Questions to a nanobody and its target, a YybH family protein

The target is a YybH family protein from Pseudomonadota, and the binder is a nanobody. Every structure here is modelled and every effect on binding is computed from such models; nothing has been measured.

Target sequence: MNDHELAKAIERADQAINRRDLIALMDFYEEDATLVIEPGRFARGKKEIATAFEAIFDFFNQSLVVTQRDFHIIEGGGVALVVCNLKLTTEGKASSPVSMERQPTYVFRKSEDGGWRCLIDNSYGVDVLNMRRSMG

Starting nanobody: EVQLQASGGGLVQPGGSLRLSCAASGISLRHHTLSWYRQAPGKQREVVATIKRDGTTEYQDSVEGRFTISRDMAKNTVYLQMNSLKPEDTAVYFCNARFSLLVTVDYWGQGTQVTVSS

In silico complex, binder last:
Amino acid sequence: MNDHELAKAIERADQAINRRDLIALMDFYEEDATLVIEPGRFARGKKEIATAFEAIFDFFNQSLVVTQRDFHIIEGGGVALVVCNLKLTTEGKASSPVSMERQPTYVFRKSEDGGWRCLIDNSYGVDVLNMRRSMG
Amino acid sequence: EVQLQASGGGLVQPGGSLRLSCAASGISLRHHTLSWYRQAPGKQREVVATIKRDGTTEYQDSVEGRFTISRDMAKNTVYLQMNSLKPEDTAVYFCNARFSLLVTVDYWGQGTQVTVSS
Repeated sequence: MNDHELAKAIERADQAINRRDLIALMDFYEEDATLVIEPGRFARGKKEIATAFEAIFDFFNQSLVVTQRDFHIIEGGGVALVVCNLKLTTEGKASSPVSMERQPTYVFRKSEDGGWRCLIDNSYGVDVLNMRRSMG
Repeated sequence: EVQLQASGGGLVQPGGSLRLSCAASGISLRHHTLSWYRQAPGKQREVVATIKRDGTTEYQDSVEGRFTISRDMAKNTVYLQMNSLKPEDTAVYFCNARFSLLVTVDYWGQGTQVTVSS
């Protein structure tokens, strides 16, 4: 079922993002985690990931809202793959408004204390296969 | 209303120099990858120079050593210094600002004409 602790962890990460709490958000990630910035480009380690989120929050003038739902979780060998639906919107007066949906993939690693932390955060999901990123 | 205003083009003799400027309004360029592109008549638009958020620069082989991209965040402006200009550098030059952190948003300036006449 679907009160899996990983779904709750992702929901807590969304809450941290939505309140701009980088300290709480970094607890979601492993020290050696990788965040996909765009297909082919990565932020590696908590320091780079935090810097990326600071830039994201600043770009959207603190108006970004994220919500994730429909979690599918596959565990194996101390690792878990999660696929879900992500909605990104802006509230208030953002200079670059956004409203989009994605299907991210996550890889989590189980620590010695039994907790899960995100090792790979790929908000693009299968869209990483798309090498053309012209927008605009 | 986000706008990128490119300027500094003109007519110059081979071996001459020009400095292009692209000033942004309505957004801060601090978090963007900034690029200059060019388009010669009958050709596709091509990237010439890029400066990433961390200051790392990349250049098209044909301009490396001759062109320098730079930025001034106090003036919210990106520059292209073009030295040792050649007739093949003749093109309309466009600036681009790309934000690409979990979402991708591109802004394009209007072009400025560079003509290198022999």

How does the starting design sit? It leans mostly on CDR3, the longest of its three binding loops. In the model, the binder's Phe99, Leu101, Leu102, Val103 and Val105 press against a greasy surface made of target helix residues (Ala55, Ile56, Phe59, Phe60) and strand residues (Leu35, Ile37, Met100). Ser100 hydrogen-bonds to the target's Glu38, and Tyr107 to its Ser96. From CDR1, His31 meets Asp58 and His32 rests on Phe59. In CDR2, Arg53 lies near the target's Arg41, positive beside positive. Each candidate below alters the best design so far, the current lead.

1. Q: I would like to ask, if you don't mind, whether I27T/L101I, one change in CDR1 and one in CDR3, is bad news for the binding of the binder. A: No, the prediction is good news, and this candidate becomes the current lead. Leu101 packs on the target's Ile37, Ala55 and Ile56; Ile101 keeps Ile37 and takes up Ala52. Residue 27 has only a faint contact either way. Nearby, Val103 gains Ile56, Tyr107 gains Phe59, and Arg53 moves out of Arg41's reach. Leucine and isoleucine are equally greasy and alike in size, so the gain probably reflects a resettled loop, though the two changes cannot be told apart.

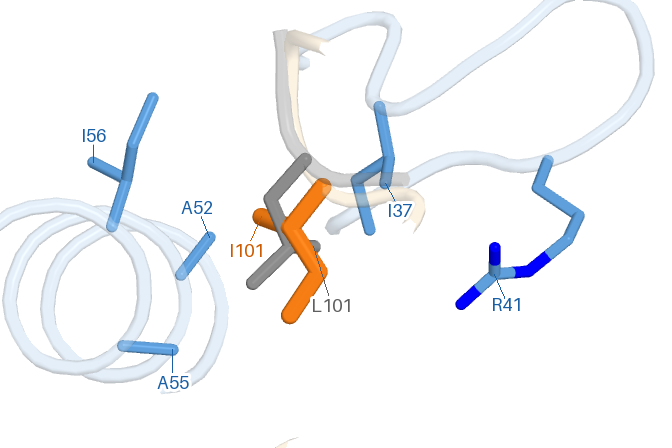
L101I beside the target's Ile37, Arg41, Ala52, Ala55 and Ile56, with the old side chain gray, the new one orange and the target's residues blue. These views use one predicted model apiece and draw its polar contacts as dashes; the discussion ignores those that don't recur across predictions.

2. Q: Explain what F99V, in CDR3, does to the binding of the binder. A: It is predicted to impair binding severely, so the lead stays. Phe99 packs on the target's Ala55, Ile56 and Phe59; Val99 has no position the model is sure of. Valine is much smaller and has no ring, which probably leaves this greasy patch poorly filled.

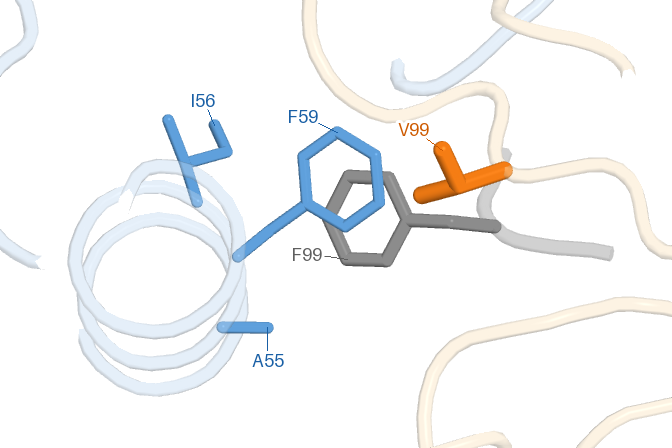
F99V beside the target's Ala55, Ile56 and Phe59.

3. Q: Does binding survive S100L/Y107R, both in CDR3, intact? A: No, it is predicted to weaken, and the lead is kept. Ser100 hydrogen-bonds to the target's Glu38 and Arg41, whereas Leu100 merely packs on Glu38. Arg107 keeps the hydrogen bond to Ser96 but gives up Tyr107's packing on Phe59. Elsewhere, the binder's His31 loses its packing on Asp58, and Lys52 comes near Arg41, like charge to like. A greasy side chain facing charged residues is a likely part of the trouble, but the pair cannot be separated.

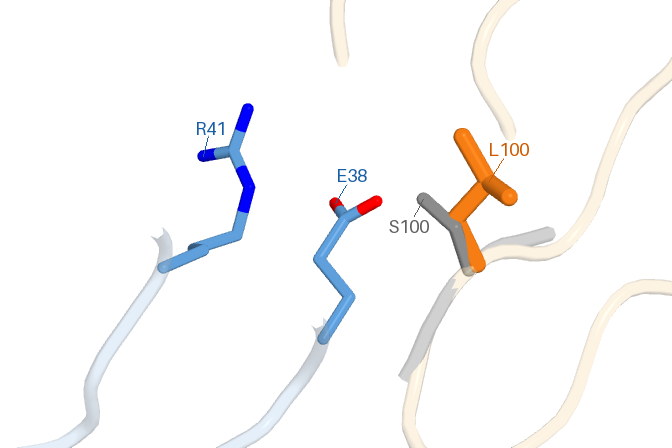
S100L beside the target's Glu38 and Arg41.

4. Q: With respect to the target, would you kindly let me know whether the R53V/V105I variant, changed in CDR2 and CDR3, is predicted to be an improvement on the current lead? A: No, the two come out roughly equal, and the lead stands. In this lead Arg53 has only loose contact with the target, and Val53 has none that lasts. Val105 packs on Phe59, and Ile105 adds Phe60. One extra greasy contact apparently counts for little here, perhaps because the two side chains are so alike.

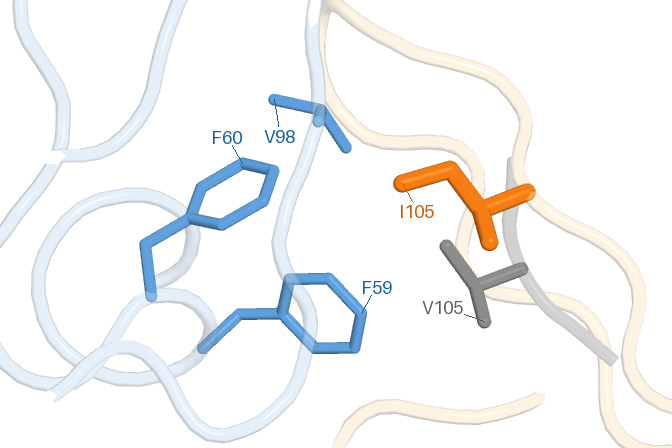
V105I beside the target's Phe59, Phe60 and Val98.

5. Q: May I ask whether H32L/I101F, in CDR1 and CDR3, is bad news for the binding of the binder? A: Neither good nor bad, by prediction, so the lead is unchanged. Leu32 packs on the target's Phe59 just as His32 does. Phe101 holds Ile37 and Ala52 and adds Ala55, while the binder's Arg98 gains a salt bridge with Glu38. These additions look favorable, yet the ranking does not move, and the contacts do not explain why.

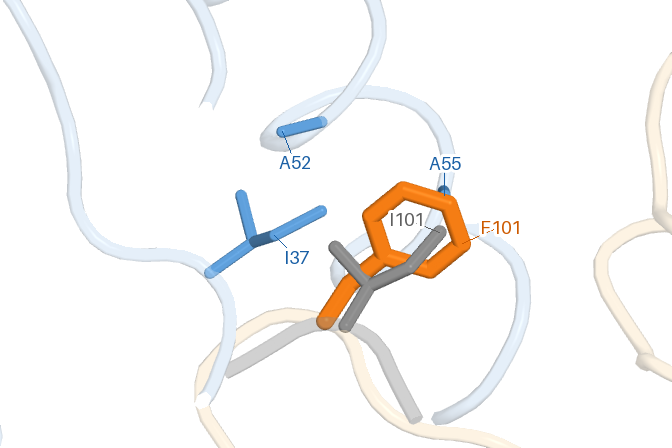
I101F beside the target's Ile37, Ala52 and Ala55.

6. Q: Explain what H32L/L102M, again in CDR1 and CDR3, does to the binding of the binder. A: It is predicted to enhance binding, and this candidate becomes the current lead. Leu32 still packs on the target's Phe59. Met102 keeps Leu102's packing on Leu35, Phe53 and Ile56 and its backbone pairing with Ile37, and it adds Ala52. Its other backbone hydrogen bonds now go to Ser123 and Tyr124 instead of Arg102 and Tyr124. Val103 gains Leu88 and a backbone bond to Tyr124. Methionine's longer side chain may help it reach Ala52, but which change earns the gain stays open.

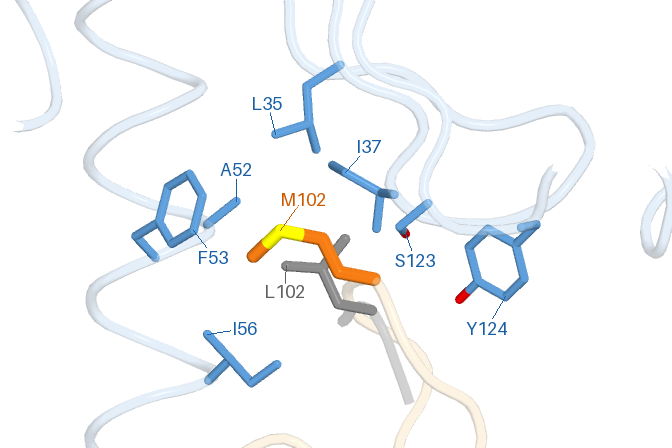
L102M beside the target's Leu35, Ile37, Ala52, Phe53, Ile56, Ser123 and Tyr124.

7. Q: Does binding survive S100D/V105W, both in CDR3, intact? A: No, the models expect it to weaken, and the lead is kept. Ser100 packs on the target's Glu38; Asp100 still does, but now sets negative against negative. Val105 only grazes Phe60 and Met100, while Trp105 packs on Phe59, Val98 and Met100. The clash of like charges is a plausible cost that the added greasy contact does not repay, though tryptophan's bulk could also be to blame.

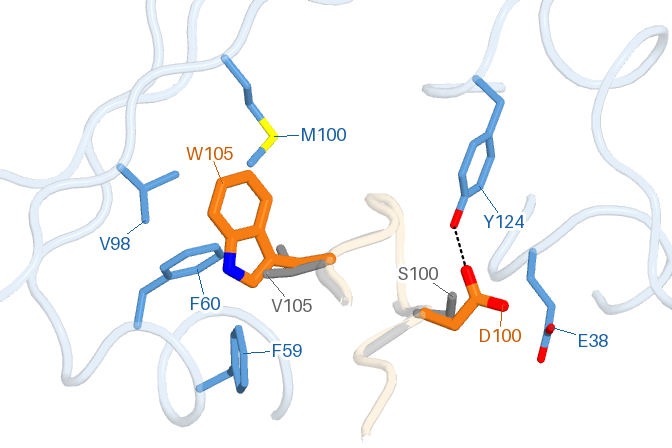
S100D and V105W beside the target's Glu38, Phe59, Phe60, Val98, Met100 and Tyr124.

8. Q: With respect to the target, is the F99V variant, now tried on the newer lead, predicted to be an improvement? A: No, a step backward, and the lead remains. Phe99 packs on the target's Ile56 and Phe59; Val99 holds only Phe59. Its neighbor Ile101 shifts too, trading Ile37 and Ala52 for Ala55 and Ile56. The likely reason is again size: valine covers less of the patch than a phenyl ring does.

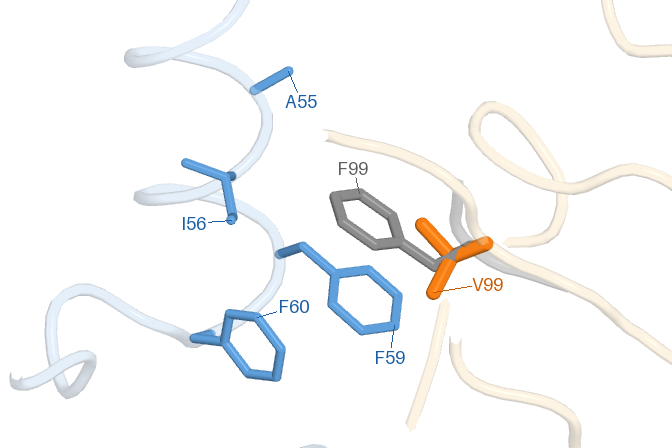
F99V beside the target's Ala55, Ile56, Phe59 and Phe60.

9. Q: Might one ask whether Y59H/R98W, in CDR2 and CDR3, is bad news for the binding of the binder? A: Neither good nor bad, as predicted, and the lead stays put. Tyr59 and His59 both lack a steady contact with the target. Arg98 has none either, and Trp98 just brushes Glu38. Val105 gains packing on Val98. Positions that hardly meet the target can probably change with little effect, provided the loop keeps its shape.

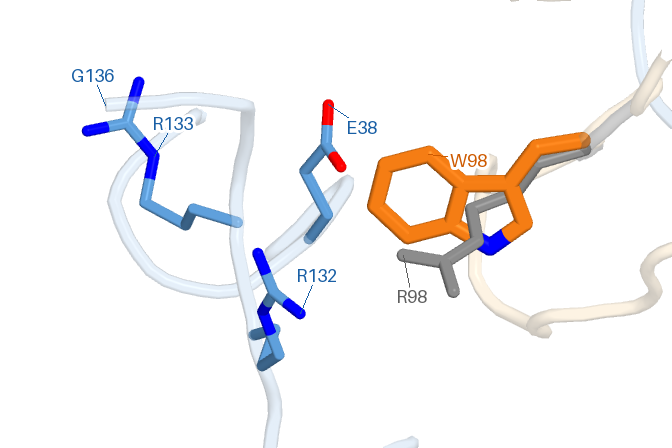
R98W beside the target's Glu38, Arg132, Arg133 and Gly136.

10. Q: Explain what R53F/F99R, in CDR2 and CDR3, does to the binding of the binder. A: It is predicted to impair binding badly, so the lead is retained. Arg53 lies near the target's Arg41, and Phe99 packs on Ile56 and Phe59. The model cannot place either replacement with confidence. A charged arginine is probably a poor guest on the greasy patch that Phe99 covers, although R53F may share the blame.

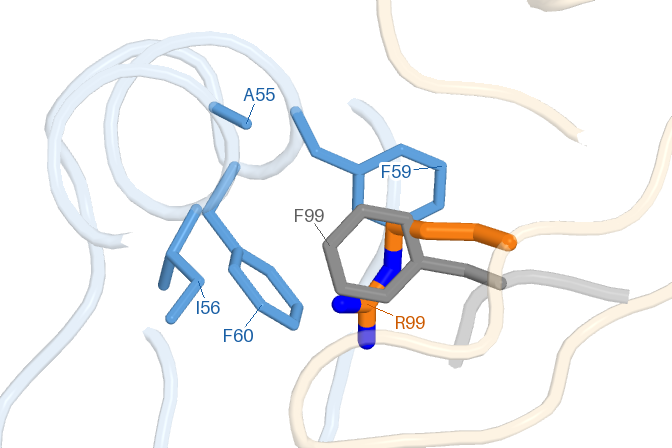
F99R beside the target's Ala55, Ile56, Phe59 and Phe60.

11. Q: Does binding survive R98P/S100Q, both in CDR3, intact? A: No, the predicted loss is large, and the lead does not change. The contacts do not show why: residue 98 has no steady contact before or after, and Gln100 keeps the packing on the target's Glu38 and even adds a backbone hydrogen bond to Arg41. Proline stiffens a backbone, so a disturbed loop is one possibility, but the pair leaves it untested.

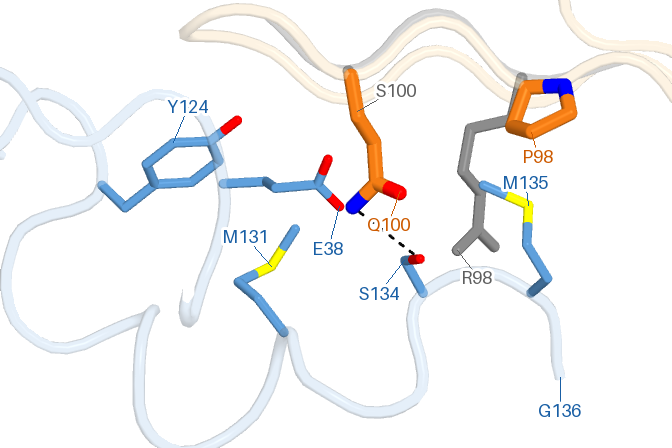
S100Q and R98P beside the target's Glu38, Tyr124, Met131, Ser134, Met135 and Gly136.

12. Q: With respect to the target, would you say the R53V variant, a single CDR2 change, is predicted to be an improvement on the current lead? A: No, roughly equal, and the lead stands. Arg53 sits near the target's Arg41, like charge by like charge; Val53 makes no steady contact. The backbone of Gly26 gains a hydrogen bond to Ser95. Since removing the charge brings no gain, the repulsion is probably mild.

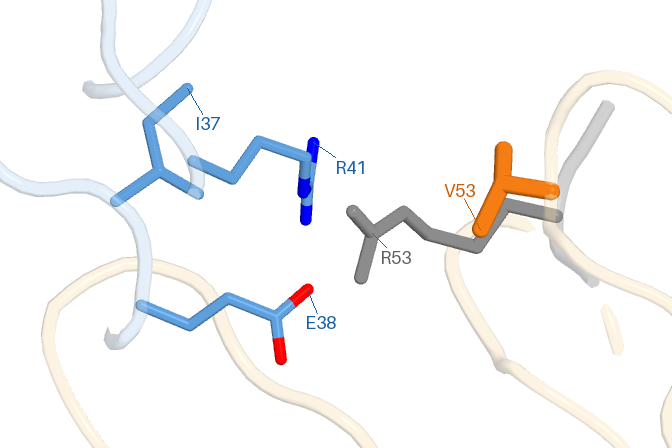
R53V beside the target's Ile37, Glu38 and Arg41.

13. Q: Is F99T/M102I, both in CDR3, bad news for the binding of the binder, if I may ask? A: Yes, very bad news by prediction, and the lead is kept. Phe99 packs on the target's Ile56 and Phe59, while Met102 packs on Leu35, Ala52, Phe53 and Ile56 and pairs its backbone with Ile37. With both replaced, the model is sure of neither position. Threonine is small and partly polar, a likely poor stand-in for phenylalanine; how much M102I adds is unknown.

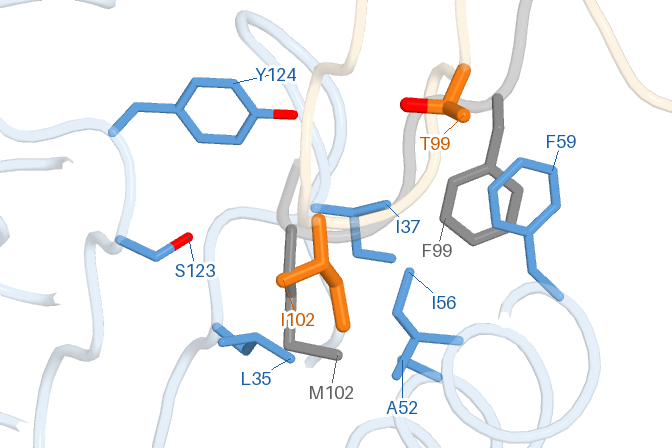
M102I and F99T beside the target's Leu35, Ile37, Ala52, Ile56, Phe59, Ser123 and Tyr124.

14. Q: Explain what R30K/M102L, in CDR1 and CDR3, does to the binding of the binder. A: It is predicted to leave binding unchanged, so the lead stays. Lys30 keeps Arg30's salt bridge with the target's Asp58, as its positive charge would suggest. Leu102 loses Ala52 but keeps Leu35, Phe53, Ile56 and the backbone pairing with Ile37; its other backbone bond goes to Arg102 rather than Ser123 and Tyr124. Leucine and methionine, both greasy, seem nearly interchangeable here.

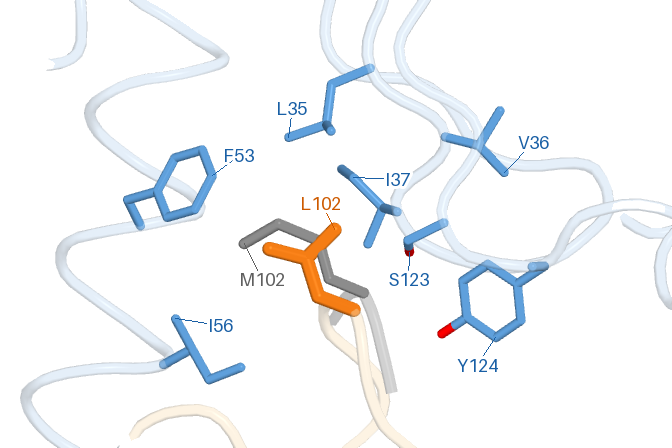
M102L beside the target's Leu35, Val36, Ile37, Phe53, Ile56, Ser123 and Tyr124.

15. Q: Does binding survive V105L, a single CDR3 change, intact? A: Yes, and it is predicted to improve; this candidate becomes the current lead. Val105 only skims the target's Phe60 and Met100, while Leu105 packs properly on Phe60. In CDR2, Glu58 gains packing on Met135. Leucine's slightly longer greasy side chain probably reaches Phe60 better, and here no second change clouds the credit.

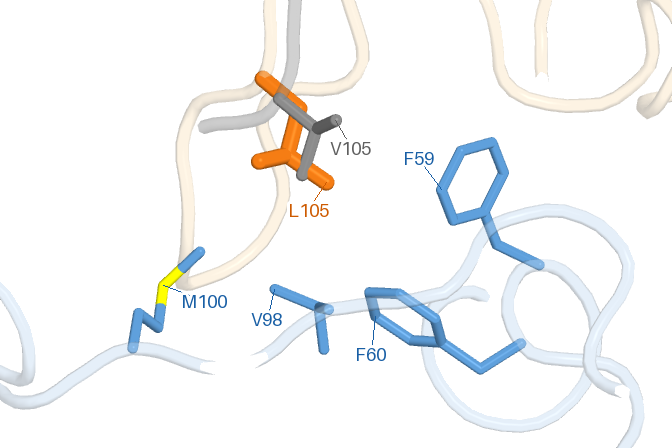
V105L beside the target's Phe59, Phe60, Val98 and Met100.

16. Q: With respect to the target, would you kindly let me know whether the F99Y variant, in CDR3, is predicted to be an improvement on the current lead? A: No, a step backward, and the lead is kept. Tyr99 still packs on the target's Ile56 and Phe59, and its side chain adds a hydrogen bond to the backbone of Ile56. Ile101 gains Ala55 and Tyr107 a hydrogen bond to Ser96, but Val47 and Glu58 both lose Met135. Perhaps the added polar hydroxyl suits this greasy spot poorly, at a cost its new bond does not cover.

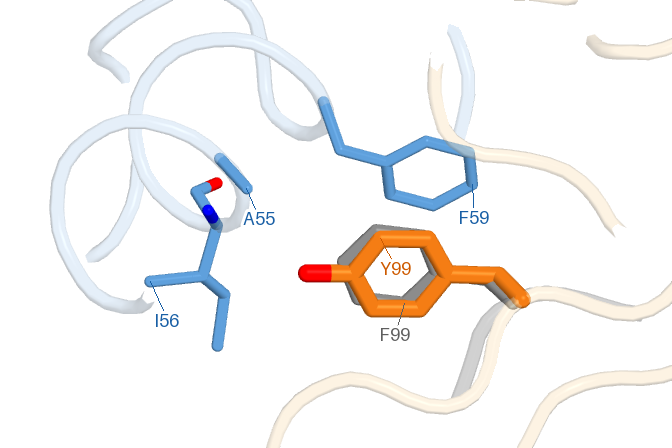
F99Y beside the target's Ala55, Ile56 and Phe59.

The best design overall is therefore the lead from the fifteenth question, which carries I27T/H32L/L101I/L102M/V105L and is predicted to bind far better than the start.

Final nanobody: EVQLQASGGGLVQPGGSLRLSCAASGTSLRHLTLSWYRQAPGKQREVVATIKRDGTTEYQDSVEGRFTISRDMAKNTVYLQMNSLKPEDTAVYFCNARFSIMVTLDYWGQGTQVTVSS

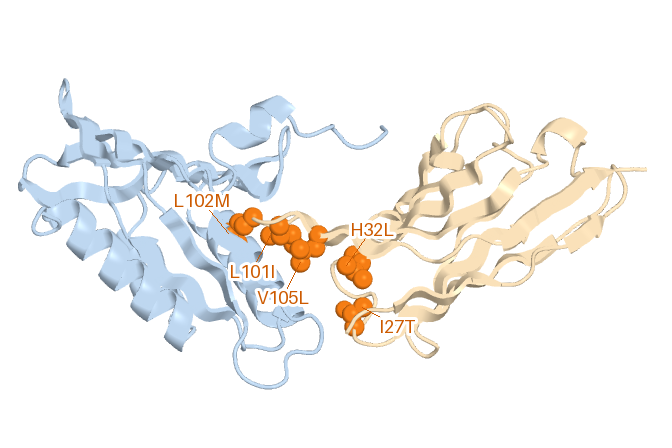
The whole final complex, with the target pale blue, the binder pale orange, and the side chains that differ from the start shown as orange spheres.

What, then, does this target want from a binder? The predictions favor a greasy CDR3 laid across its helix and strands. Position 99 matters most clearly: it wants phenylalanine against Ile56 and Phe59. Valine and tyrosine each rank lower on their own, and threonine and arginine fare badly in company. Position 101 wants a greasy side chain, with isoleucine in the best design and phenylalanine tolerated. Position 102 accepts methionine or leucine, while isoleucine is seen only beside a damaging change at 99. Position 105 favors leucine against Phe60; isoleucine looks neutral and tryptophan doubtful.

Near Glu38 and Arg41, position 100 is best left as serine, since leucine, aspartate and glutamine all appear in weaker candidates, though never alone. Tyrosine at 107 is worth keeping for Phe59, with similar doubt about arginine. In CDR1, a positive charge at 30 answers Asp58, and residue 32 can be histidine or leucine against Phe59. Position 53 has freedom, as valine does no harm. What to avoid, above all, is shrinking or charging residue 99; proline at 98 also deserves caution, though its effect has not been isolated.